Tuning a minibinder against a Clostridium YcxB-like domain

The target is a YcxB-like C-terminal domain-containing protein from Clostridium, and the sequence used here may be just one domain of it.

Target sequence: MGYFLCSKHISKKNIEMIKEFSKENSFKIKTIFNEDGAVINNLTTSSKVEIKYESFVRFEETSNMYLLITRSGQQSFIFKKCLNDEEINSFKDFIKEKCKNIKWDSR

The starting binder has 68 residues, with three strands followed by two helices.

Starting sequence: MIEAEYQVRVLPDGNVEVIAFDRGSGELRRITLRPLDPENEKEAQVLRLFQKANREGDLAALLAPLPN

Folding the sequences together gives this model.
């Protein structure tokens, strides 16, 4: 019997967190920022919302997340901890390129 | 293309816990959002949307306008 574990392992911490969240009511969300816009999938209810980049007029940043907000107040957000270091460094530039109707602060 | 995957639960005390999947490391990372955070009103507003979605079981609650 050979070892074909590709150096990947499931940490005990990850297993414990998955068990904890599986025991209670929860929402599983996947957000995709593609060429056309943000797609928000609620994987628990199998529902999907699409928001085109031109609809976003405001960008907000908090300690844990980036938020994109439309004229009507609809929002798409992303938790920073879902992004790797490269994506963190480039996220604002990506959004600036895609969302032409957002005014950015001077900082 | 940027993808983000996370799971959210609303606790009985009103706090919201999130496990965020870090695709680069393969680690799950925990975030706790609290009902009132004087340093971050926008996160508190998002927390209230999660609480509403939990009560209603409906993605539409996550799209409600943020309070001014």
């Amino acid at each position: 019997m050979g070892y074909f574990l590709c150096s990947k392992h499931i940490s005990k911490k990850n297993i414990e967190m998955i068990k904890e969240f599986s025991k209670e009511n929860s929402f599983k969300i996947k957000t995709i920022f593609n060429e056309d816009g943000a797609v928000i999938n609620n994987l628990t209810t199998s529902s999907k919302v699409e928001i085109k980049y031109e609809s976003f007029v405001r960008f907000e940043e908090t300690s844990n997340m980036y938020l994109l907000i439309t004229r009507s107040g609809q929002q798409s957000f992303i938790f920073k901890k879902c992004l790797n270091d490269e994506e963190i460094n480039s996220f604002k530039d990506f959004i600036k390129e895609k969302c032409k109707n957002i005014k950015w602060d001077s900082r | 293309m940027i993808e983000a995957e996370y799971q959210v639960r609303v606790l009985p005390d009103g706090n919201v816990e999130v496990i965020a999947f870090d695709r680069g490391s393969g680690e799950l990372r925990r975030i706790t959002l609290r009902p009132l955070d004087p340093e971050n009103e926008k996160e508190a507003q998002v927390l209230r949307l999660f609480q509403k979605a939990n009560r209603e079981g409906d993605l539409a609650a996550l799209l409600a306008p943020l309070p001014n």

The site centres on an exposed strand edge, target Phe27 to Phe33, which pairs with the binder's first strand. Around it lie a target helix bearing Met17, Glu20 and Phe21, a strand bearing Phe77 and Phe79, and a loop from Thr62 to Asn64.

All structures and outcomes here come from computation, with nothing measured in the lab. Each variant is built on the running best and compared with it, and every swap names a binder residue.

1. What does Phe21Trp + Leu49Ile + Leu62Met do? Binder Phe21 and Leu49 only graze the target, while Leu62 makes a backbone hydrogen bond to target Gln75. Prediction: computed binding goes down. Met62 reaches target Phe27, Ile29 and Phe77 but gives up that bond, and the other two remain peripheral. The contacts offer no clear explanation.

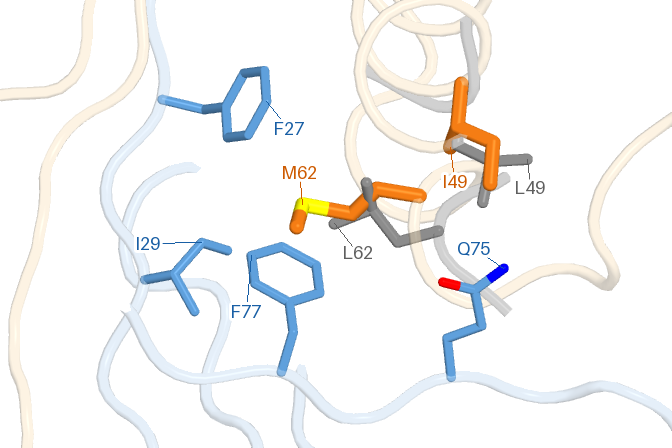
Leu62Met and Leu49Ile near target Phe27, Ile29, Gln75 and Phe77, with old side chains gray, new ones orange and target residues blue. Each close-up shows one of several predicted models, with close polar atoms joined by dashes; only those that persist from model to model count as bonds in the text.

2. How does Leu28Gln + Glu43Arg fare? Leu28 rests against target Asn14, Met17 and Ile18, and Glu43 hydrogen-bonds along the target's Thr62–Asn64 loop. Prediction: the variant is less likely to bind, by the model. Gln28 has no lasting contact, and Arg43 bonds only to target Ser63. A polar group probably suits the greasy helix patch poorly, and arginine cannot replace glutamate as a hydrogen-bond acceptor.

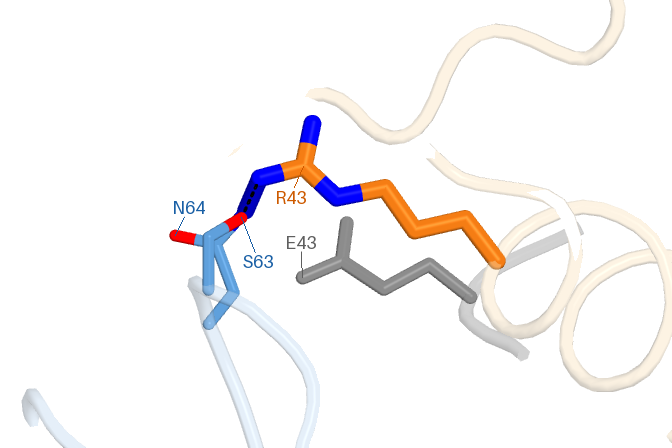
Glu43Arg beside target Ser63 and Asn64.

3. What about Ile2Val + Tyr6Met? Both positions pair with the target's strand edge. Ile2 also meets target Phe33, Phe91 and Phe94, while Tyr6 sits among target Ile29, Phe77, Phe79 and Cys82. Prediction: a loss, and the model cannot place the binder reliably. Trimming one side chain and removing the other's ring may underfill two hydrophobic patches at once.

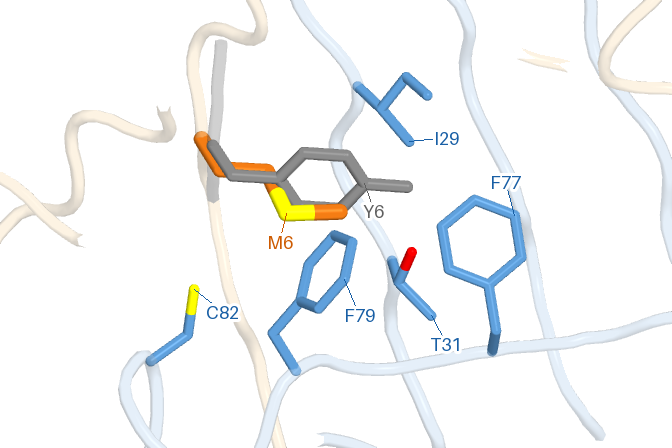
Tyr6Met among target Ile29, Phe77, Phe79 and Cys82.

4. Does Asn54His + Leu59Val change anything? Asn54, in the binder's first helix, brushes target Asn25, and Leu59, in the second, touches target Asn42. Prediction: the pair is predicted to be harmless, with no real gain. His54 settles against target Asn25, and Val59 adds target Phe27. Both positions seem to tolerate modest changes, but the running best stays.

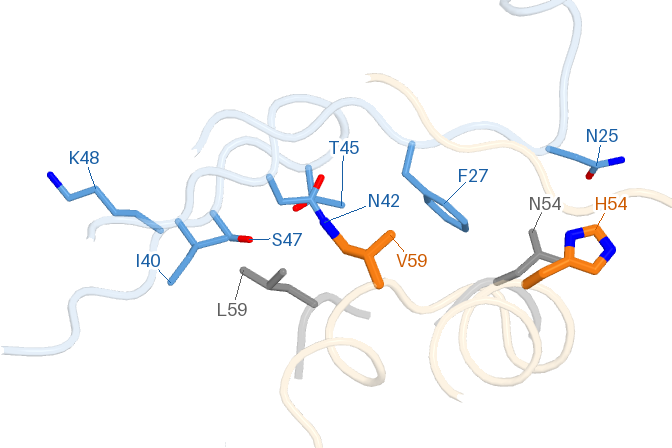
Leu59Val and Asn54His near target Asn25, Phe27 and Asn42.

5. What follows from Asp22Tyr + Glu27Pro + Leu66Met? Asp22 and Glu27 hardly reach the target, and Leu66 leans on target Gln75. Prediction: the set is predicted to diminish binding. Tyr22 meets target Ile78, Cys82, Leu83 and Glu87, but the binder shifts and its Ala4 loses target Ile78 and Cys82. Pro27 and Met66 make little or no contact. The tyrosine may displace existing packing, and proline may strain the third strand.

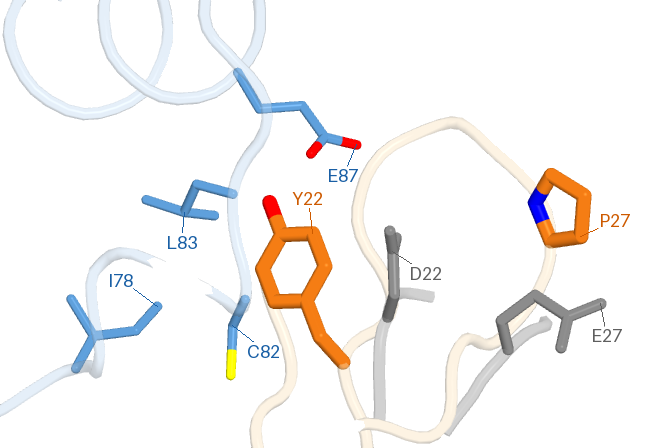
Asp22Tyr and Glu27Pro, with target Ile78, Cys82, Leu83 and Glu87.

6. Where does Glu17Tyr + Phe21Val lead? Binder Glu17 touches target Phe21 and sits near the like charge of target Glu20. The binder's own Phe21 skims target Lys81 and Cys82. Prediction: computed binding falls, with no dependable model of the complex. Any relief from charge repulsion is apparently outweighed, though the cause is unclear.

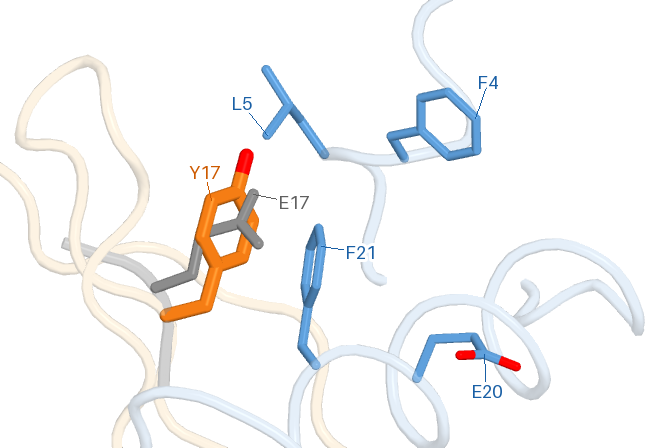
Glu17Tyr near target Glu20 and Phe21.

7. What happens with Glu3Gln + Tyr6Arg + Leu33Gln? Glu3 forms a salt bridge with target Lys30, Tyr6 occupies the hydrophobic patch around target Phe77 and Phe79, and Leu33 also touches that Phe79. Prediction: a large loss, leaving the binder's position uncertain. Putting charged and polar groups against aromatic rings while removing a salt bridge is a plausible cause.

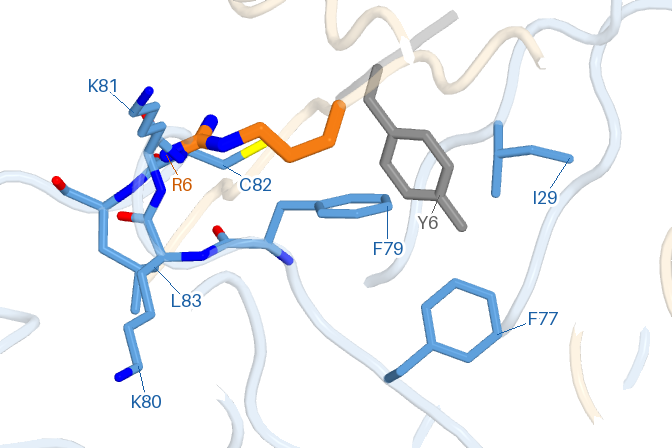
Tyr6Arg laid onto the earlier pose, near target Ile29, Phe77, Phe79 and Cys82.

8. How about Glu17Met + Val18Tyr + Asn40Leu? Glu17 contacts target Phe21, Val18 contacts target Phe79, and Asn40 sits at the fringe of the target's Thr62 loop. Prediction: these swaps are predicted to be harmful. Met17 and Tyr18 keep the same packing partners, and Leu40 stays marginal. Elsewhere, binder Arg9 loses its salt bridge to target Glu20 and binder Ile2 loses target Phe94, so the cost may be indirect.

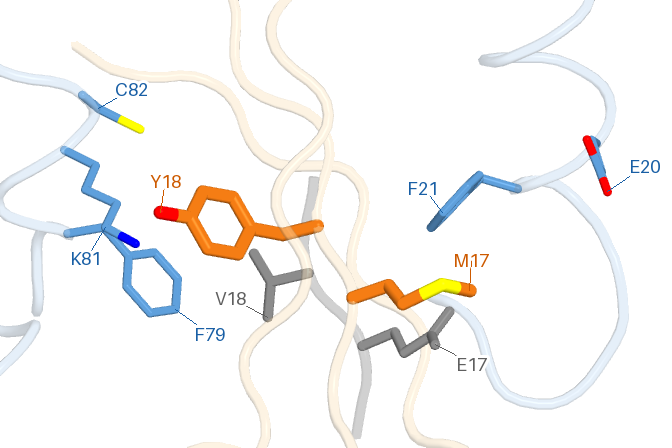
Val18Tyr and Glu17Met near target Glu20, Phe21 and Phe79.

9. What does Glu43Lys + Asn54Lys bring? Glu43 bonds to side chains and backbone in the target's Thr62–Asn64 loop, while Asn54 lightly touches target Asn25. Prediction: the model makes binding less likely. Lys43 merely rests on target Thr62, and Lys54 adds little. As in variant 2, a positive side chain at 43 fails to reproduce glutamate's hydrogen bonds, which likely contributes.

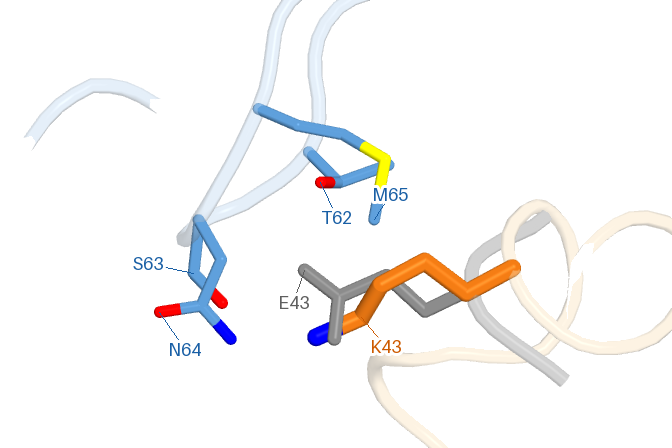
Glu43Lys beside target Thr62, Ser63, Asn64 and Met65.

10. How does Tyr6Arg + Ala53Phe + Leu59Gln turn out? Tyr6 lies against target Ile29, Phe77 and Phe79, Ala53 has no regular target partner, and Leu59 touches target Asn42. Prediction: computed binding drops sharply, and no trustworthy placement emerges. Arg6 is shared with variant 7, making a charge in that hydrophobic patch the leading suspect, though it is never tested alone.

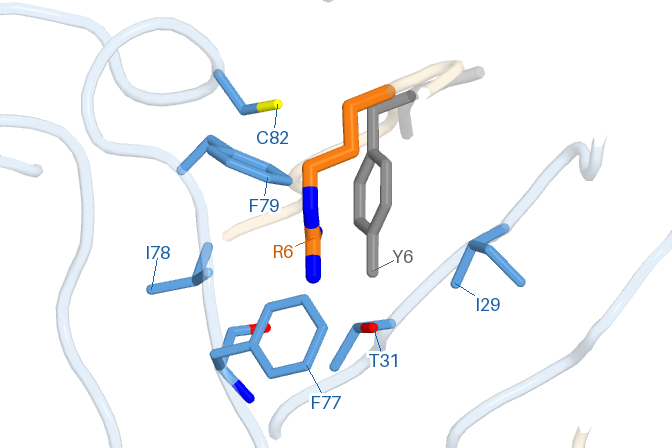
Tyr6Arg laid onto the earlier pose, with target Ile29, Thr31, Phe77 and Phe79.

11. What is the effect of Glu5Ile + Lys42Tyr + Ala53Val? Glu5 makes a salt bridge with target Lys28. Lys42 touches target Glu60, close to the like charge of target Arg58, and Ala53 makes no stable contact. Prediction: a large loss, with the complex too uncertain to read. Isoleucine cannot keep the salt bridge, which may matter, and extra bulk at 53 could disturb the binder's fold.

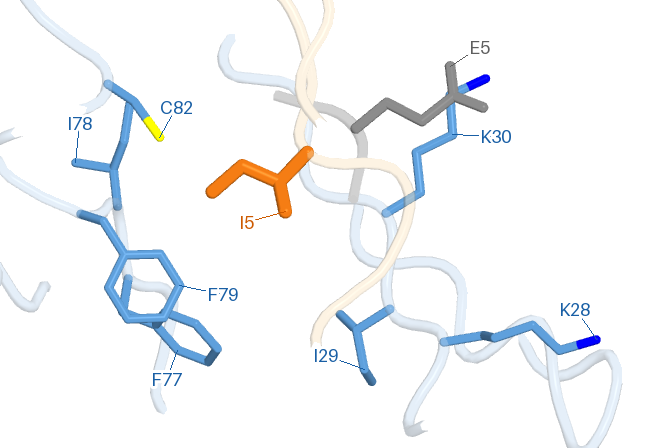
Glu5Ile near target Lys28, Ile29 and Lys30.

12. What comes of Gln7Glu + Leu28Val? Gln7 touches target Phe21 and Lys28 and hydrogen-bonds to target Ser26. Leu28 lies along the target helix at Asn14, Met17 and Ile18. Prediction: the pair is predicted to diminish binding. Glu7 keeps only target Ser26, Val28 loses its hold, and the binder shifts, breaking its Arg9 salt bridge to target Glu20. A looser grip on the helix is the likely reason.

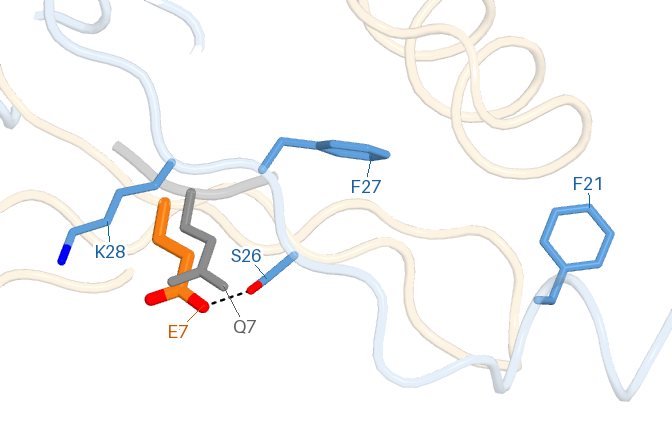
Gln7Glu near target Phe21, Ser26 and Lys28.

13. What does Ala61Lys + Leu63Phe do? Both sit in the binder's second helix, where Ala61 has no lasting target contact and Leu63 touches target Val49. Prediction: a gain, and this becomes the running best. Phe63 meets target Ile29 and Phe77, joining the patch that binder Tyr6 occupies, and Tyr6 gains a hydrogen bond to the backbone of target Phe77. Lys61 stays off the interface, so aromatic packing is the likelier explanation, although the swaps are not separated.

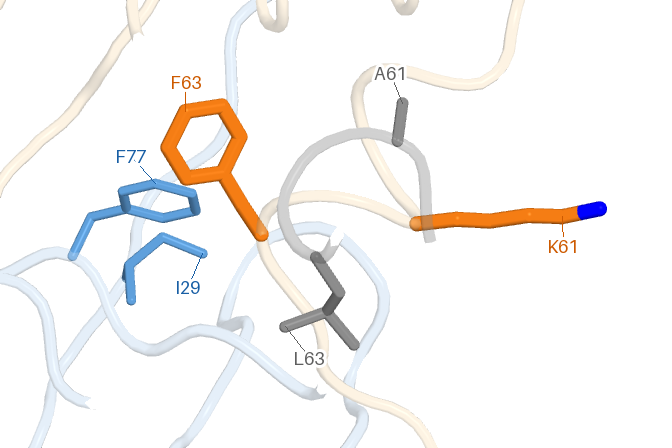
Leu63Phe and Ala61Lys, with target Ile29 and Phe77.

14. What about Met1Lys + Tyr6Thr? Met1 touches target Ile32, and Tyr6 now combines hydrophobic packing with its bond to target Phe77. Prediction: the variant is far less likely to bind, by the model. Lys1 keeps its contact. Thr6 retains strand pairing, but its side chain reaches only target Phe79. Backbone pairing apparently cannot make up for an underfilled patch.

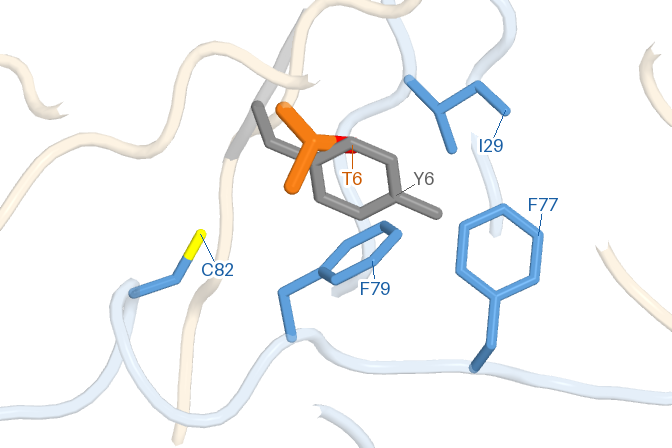
Tyr6Thr among target Ile29, Phe77, Phe79 and Cys82.

15. How does Leu28Ser + Leu59Trp compare? In the running best, Leu28 touches target Asn14 and Ile18, and Leu59 touches target Phe27. Prediction: computed binding goes down. Trp59 finds no new partner, while Ser28 loses the helix, as glutamine and valine did. Position 28 seems to need both leucine's reach and its hydrophobicity.

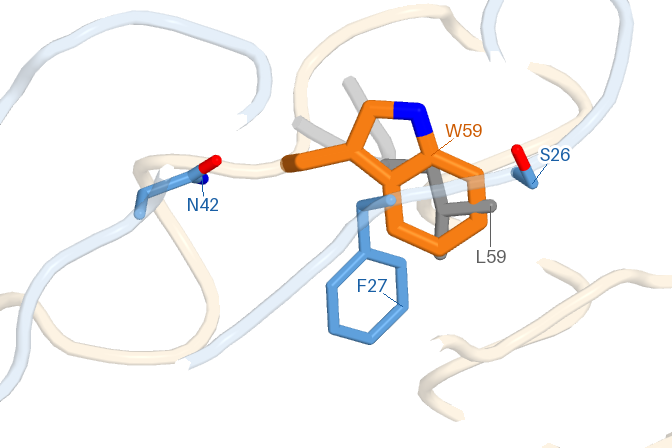
Leu59Trp near target Ser26, Phe27 and Asn42.

16. What happens with Ile19Leu + Asp22Gln + Asn54Ile? Ile19 rests on target Met17 and Phe21, while Asp22 and Asn54 have no consistent partners. Prediction: the trio is predicted to boost binding and becomes the running best. Leu19 adds target Ile18. Gln22 touches target Asn84 and hydrogen-bonds to the backbone of target Leu83, and Ile54 covers target Asn25 and Phe27. Strand pairing also extends to binder Val10 and target Asn25. Better reach at the edges may explain the gain, but no single swap can claim it.

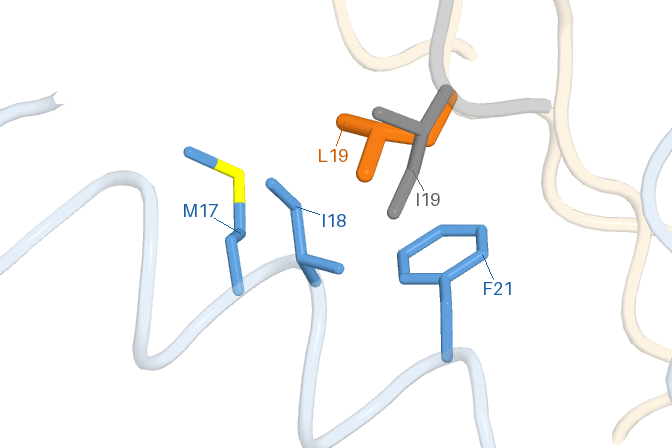
Ile19Leu against target Met17, Ile18 and Phe21.

17. Where does Ile2Ala + Phe63Tyr lead? Ile2 sits among target Phe33, Phe91 and Phe94. Phe63 contacts target Ile29, Ile40 and Phe77, with a backbone hydrogen bond to target Gln74. Prediction: a large loss. Ala2 keeps its strand pairing but packs only against target Phe91. Tyr63 loses target Ile29, Phe77 and Gln74, touching Ile40 and Val49. Both hydrophobic anchors appear weakened.

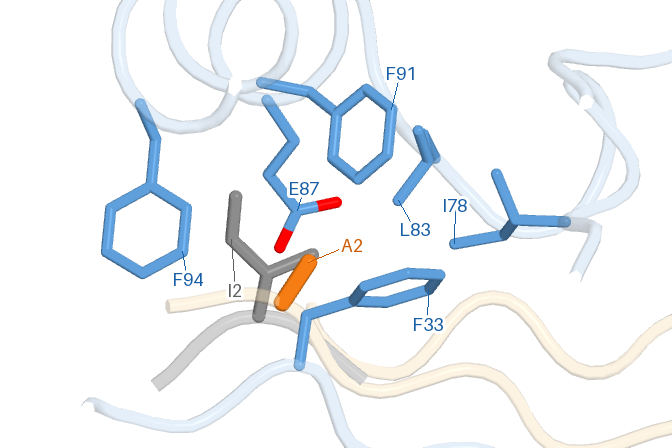
Ile2Ala near target Phe33, Phe91 and Phe94.

18. What follows from Gln7Trp + Glu17Val + Leu59Tyr? Gln7 now hydrogen-bonds to target Ser22 and the backbone of target Phe21. Glu17 touches that Phe21, and Leu59 meets target Phe27, Thr44 and Thr45. Prediction: the set is predicted to be harmful. Trp7 keeps the packing but loses the hydrogen bonds, a plausible cost. Val17 stays on target Phe21, and Tyr59 trades target Thr44 for Asn42.

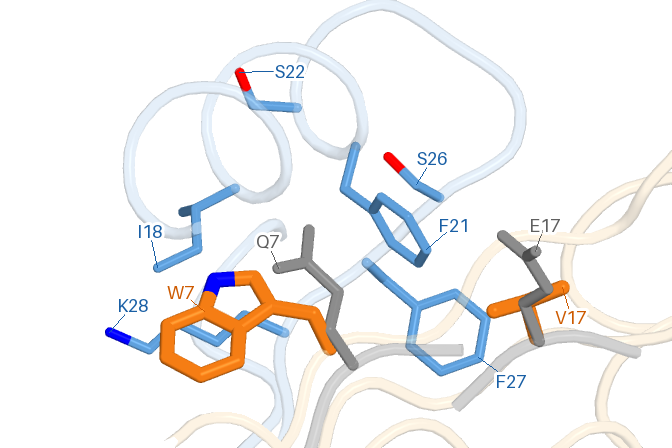
Gln7Trp and Glu17Val near target Phe21, Ser22 and Lys28.

19. How does Arg9Phe + Phe63Tyr fare? Arg9 forms a salt bridge with target Glu20 and touches target Phe21 and Ser26, while Phe63 lies against target Ile29, Ile40 and Phe77. Prediction: computed binding falls steeply. Phe9 touches target Ile18, Ser22 and Ser26 but cannot pair with the charge. Tyr63 keeps target Ile29 and Phe77 while losing Ile40 and Gln74. Both Tyr63 variants suffer large predicted losses, suggesting that a hydroxyl fits poorly here, though each carries another costly-looking swap.

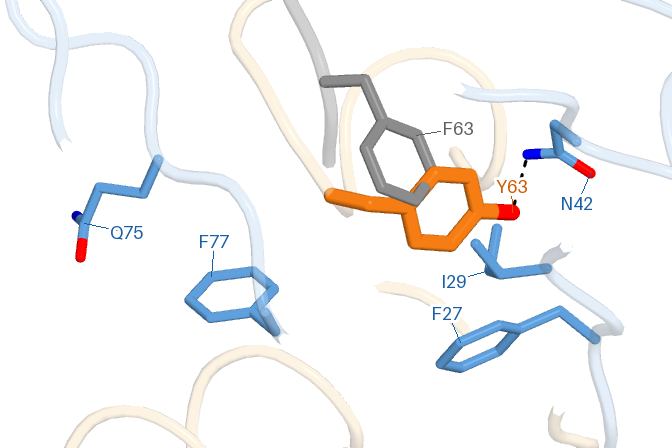
Phe63Tyr near target Phe27, Ile29 and Phe77.

The best design overall is variant 16, carrying Ile19Leu + Asp22Gln + Asn54Ile + Ala61Lys + Leu63Phe. It is predicted to bind far better than the start, and its interface is modelled with confidence.

Final sequence: MIEAEYQVRVLPDGNVEVLAFQRGSGELRRITLRPLDPENEKEAQVLRLFQKAIREGDLAKLFAPLPN

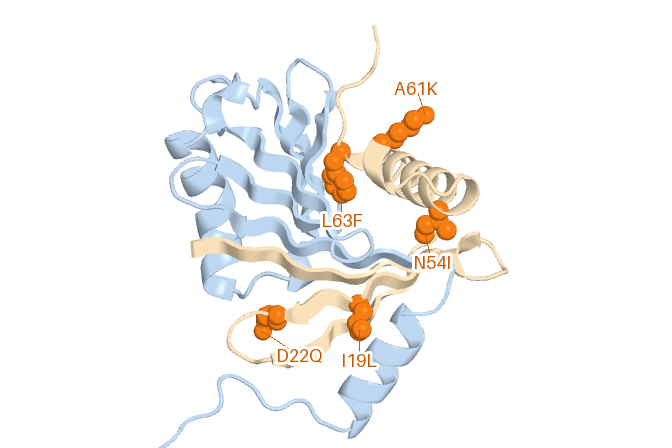
The final complex, with the target pale blue, the binder pale orange and side chains changed from the start as orange spheres.

So what does this target want? The predictions favor a binder strand paired along target Asn25 to Phe33, with well-filled hydrophobic patches beside it. That means tyrosine at binder position 6 and phenylalanine at 63 against target Ile29 and Phe77, and isoleucine at 2 against target Phe33, Phe91 and Phe94. Leucines at binder 19 and 28 cover the target helix, and isoleucine at 54 reaches target Phe27.

Around those patches, the predictions favor matched polar partners: binder Arg9 with target Glu20, binder Glu3 and Glu5 with target Lys30 and Lys28, and binder Glu43 with the target's Thr62–Asn64 loop. Glutamines at binder 7 and 22 supply hydrogen bonds to the target backbone.

They disfavor smaller side chains at binder 2, 6 and 28, positive charge at 6 or 43, polar groups at 28, and tyrosine at 63. Extra bulk that only keeps the same partners shows no predicted benefit. Since every variant combines swaps, these preferences are inferences, best supported where a pattern repeats.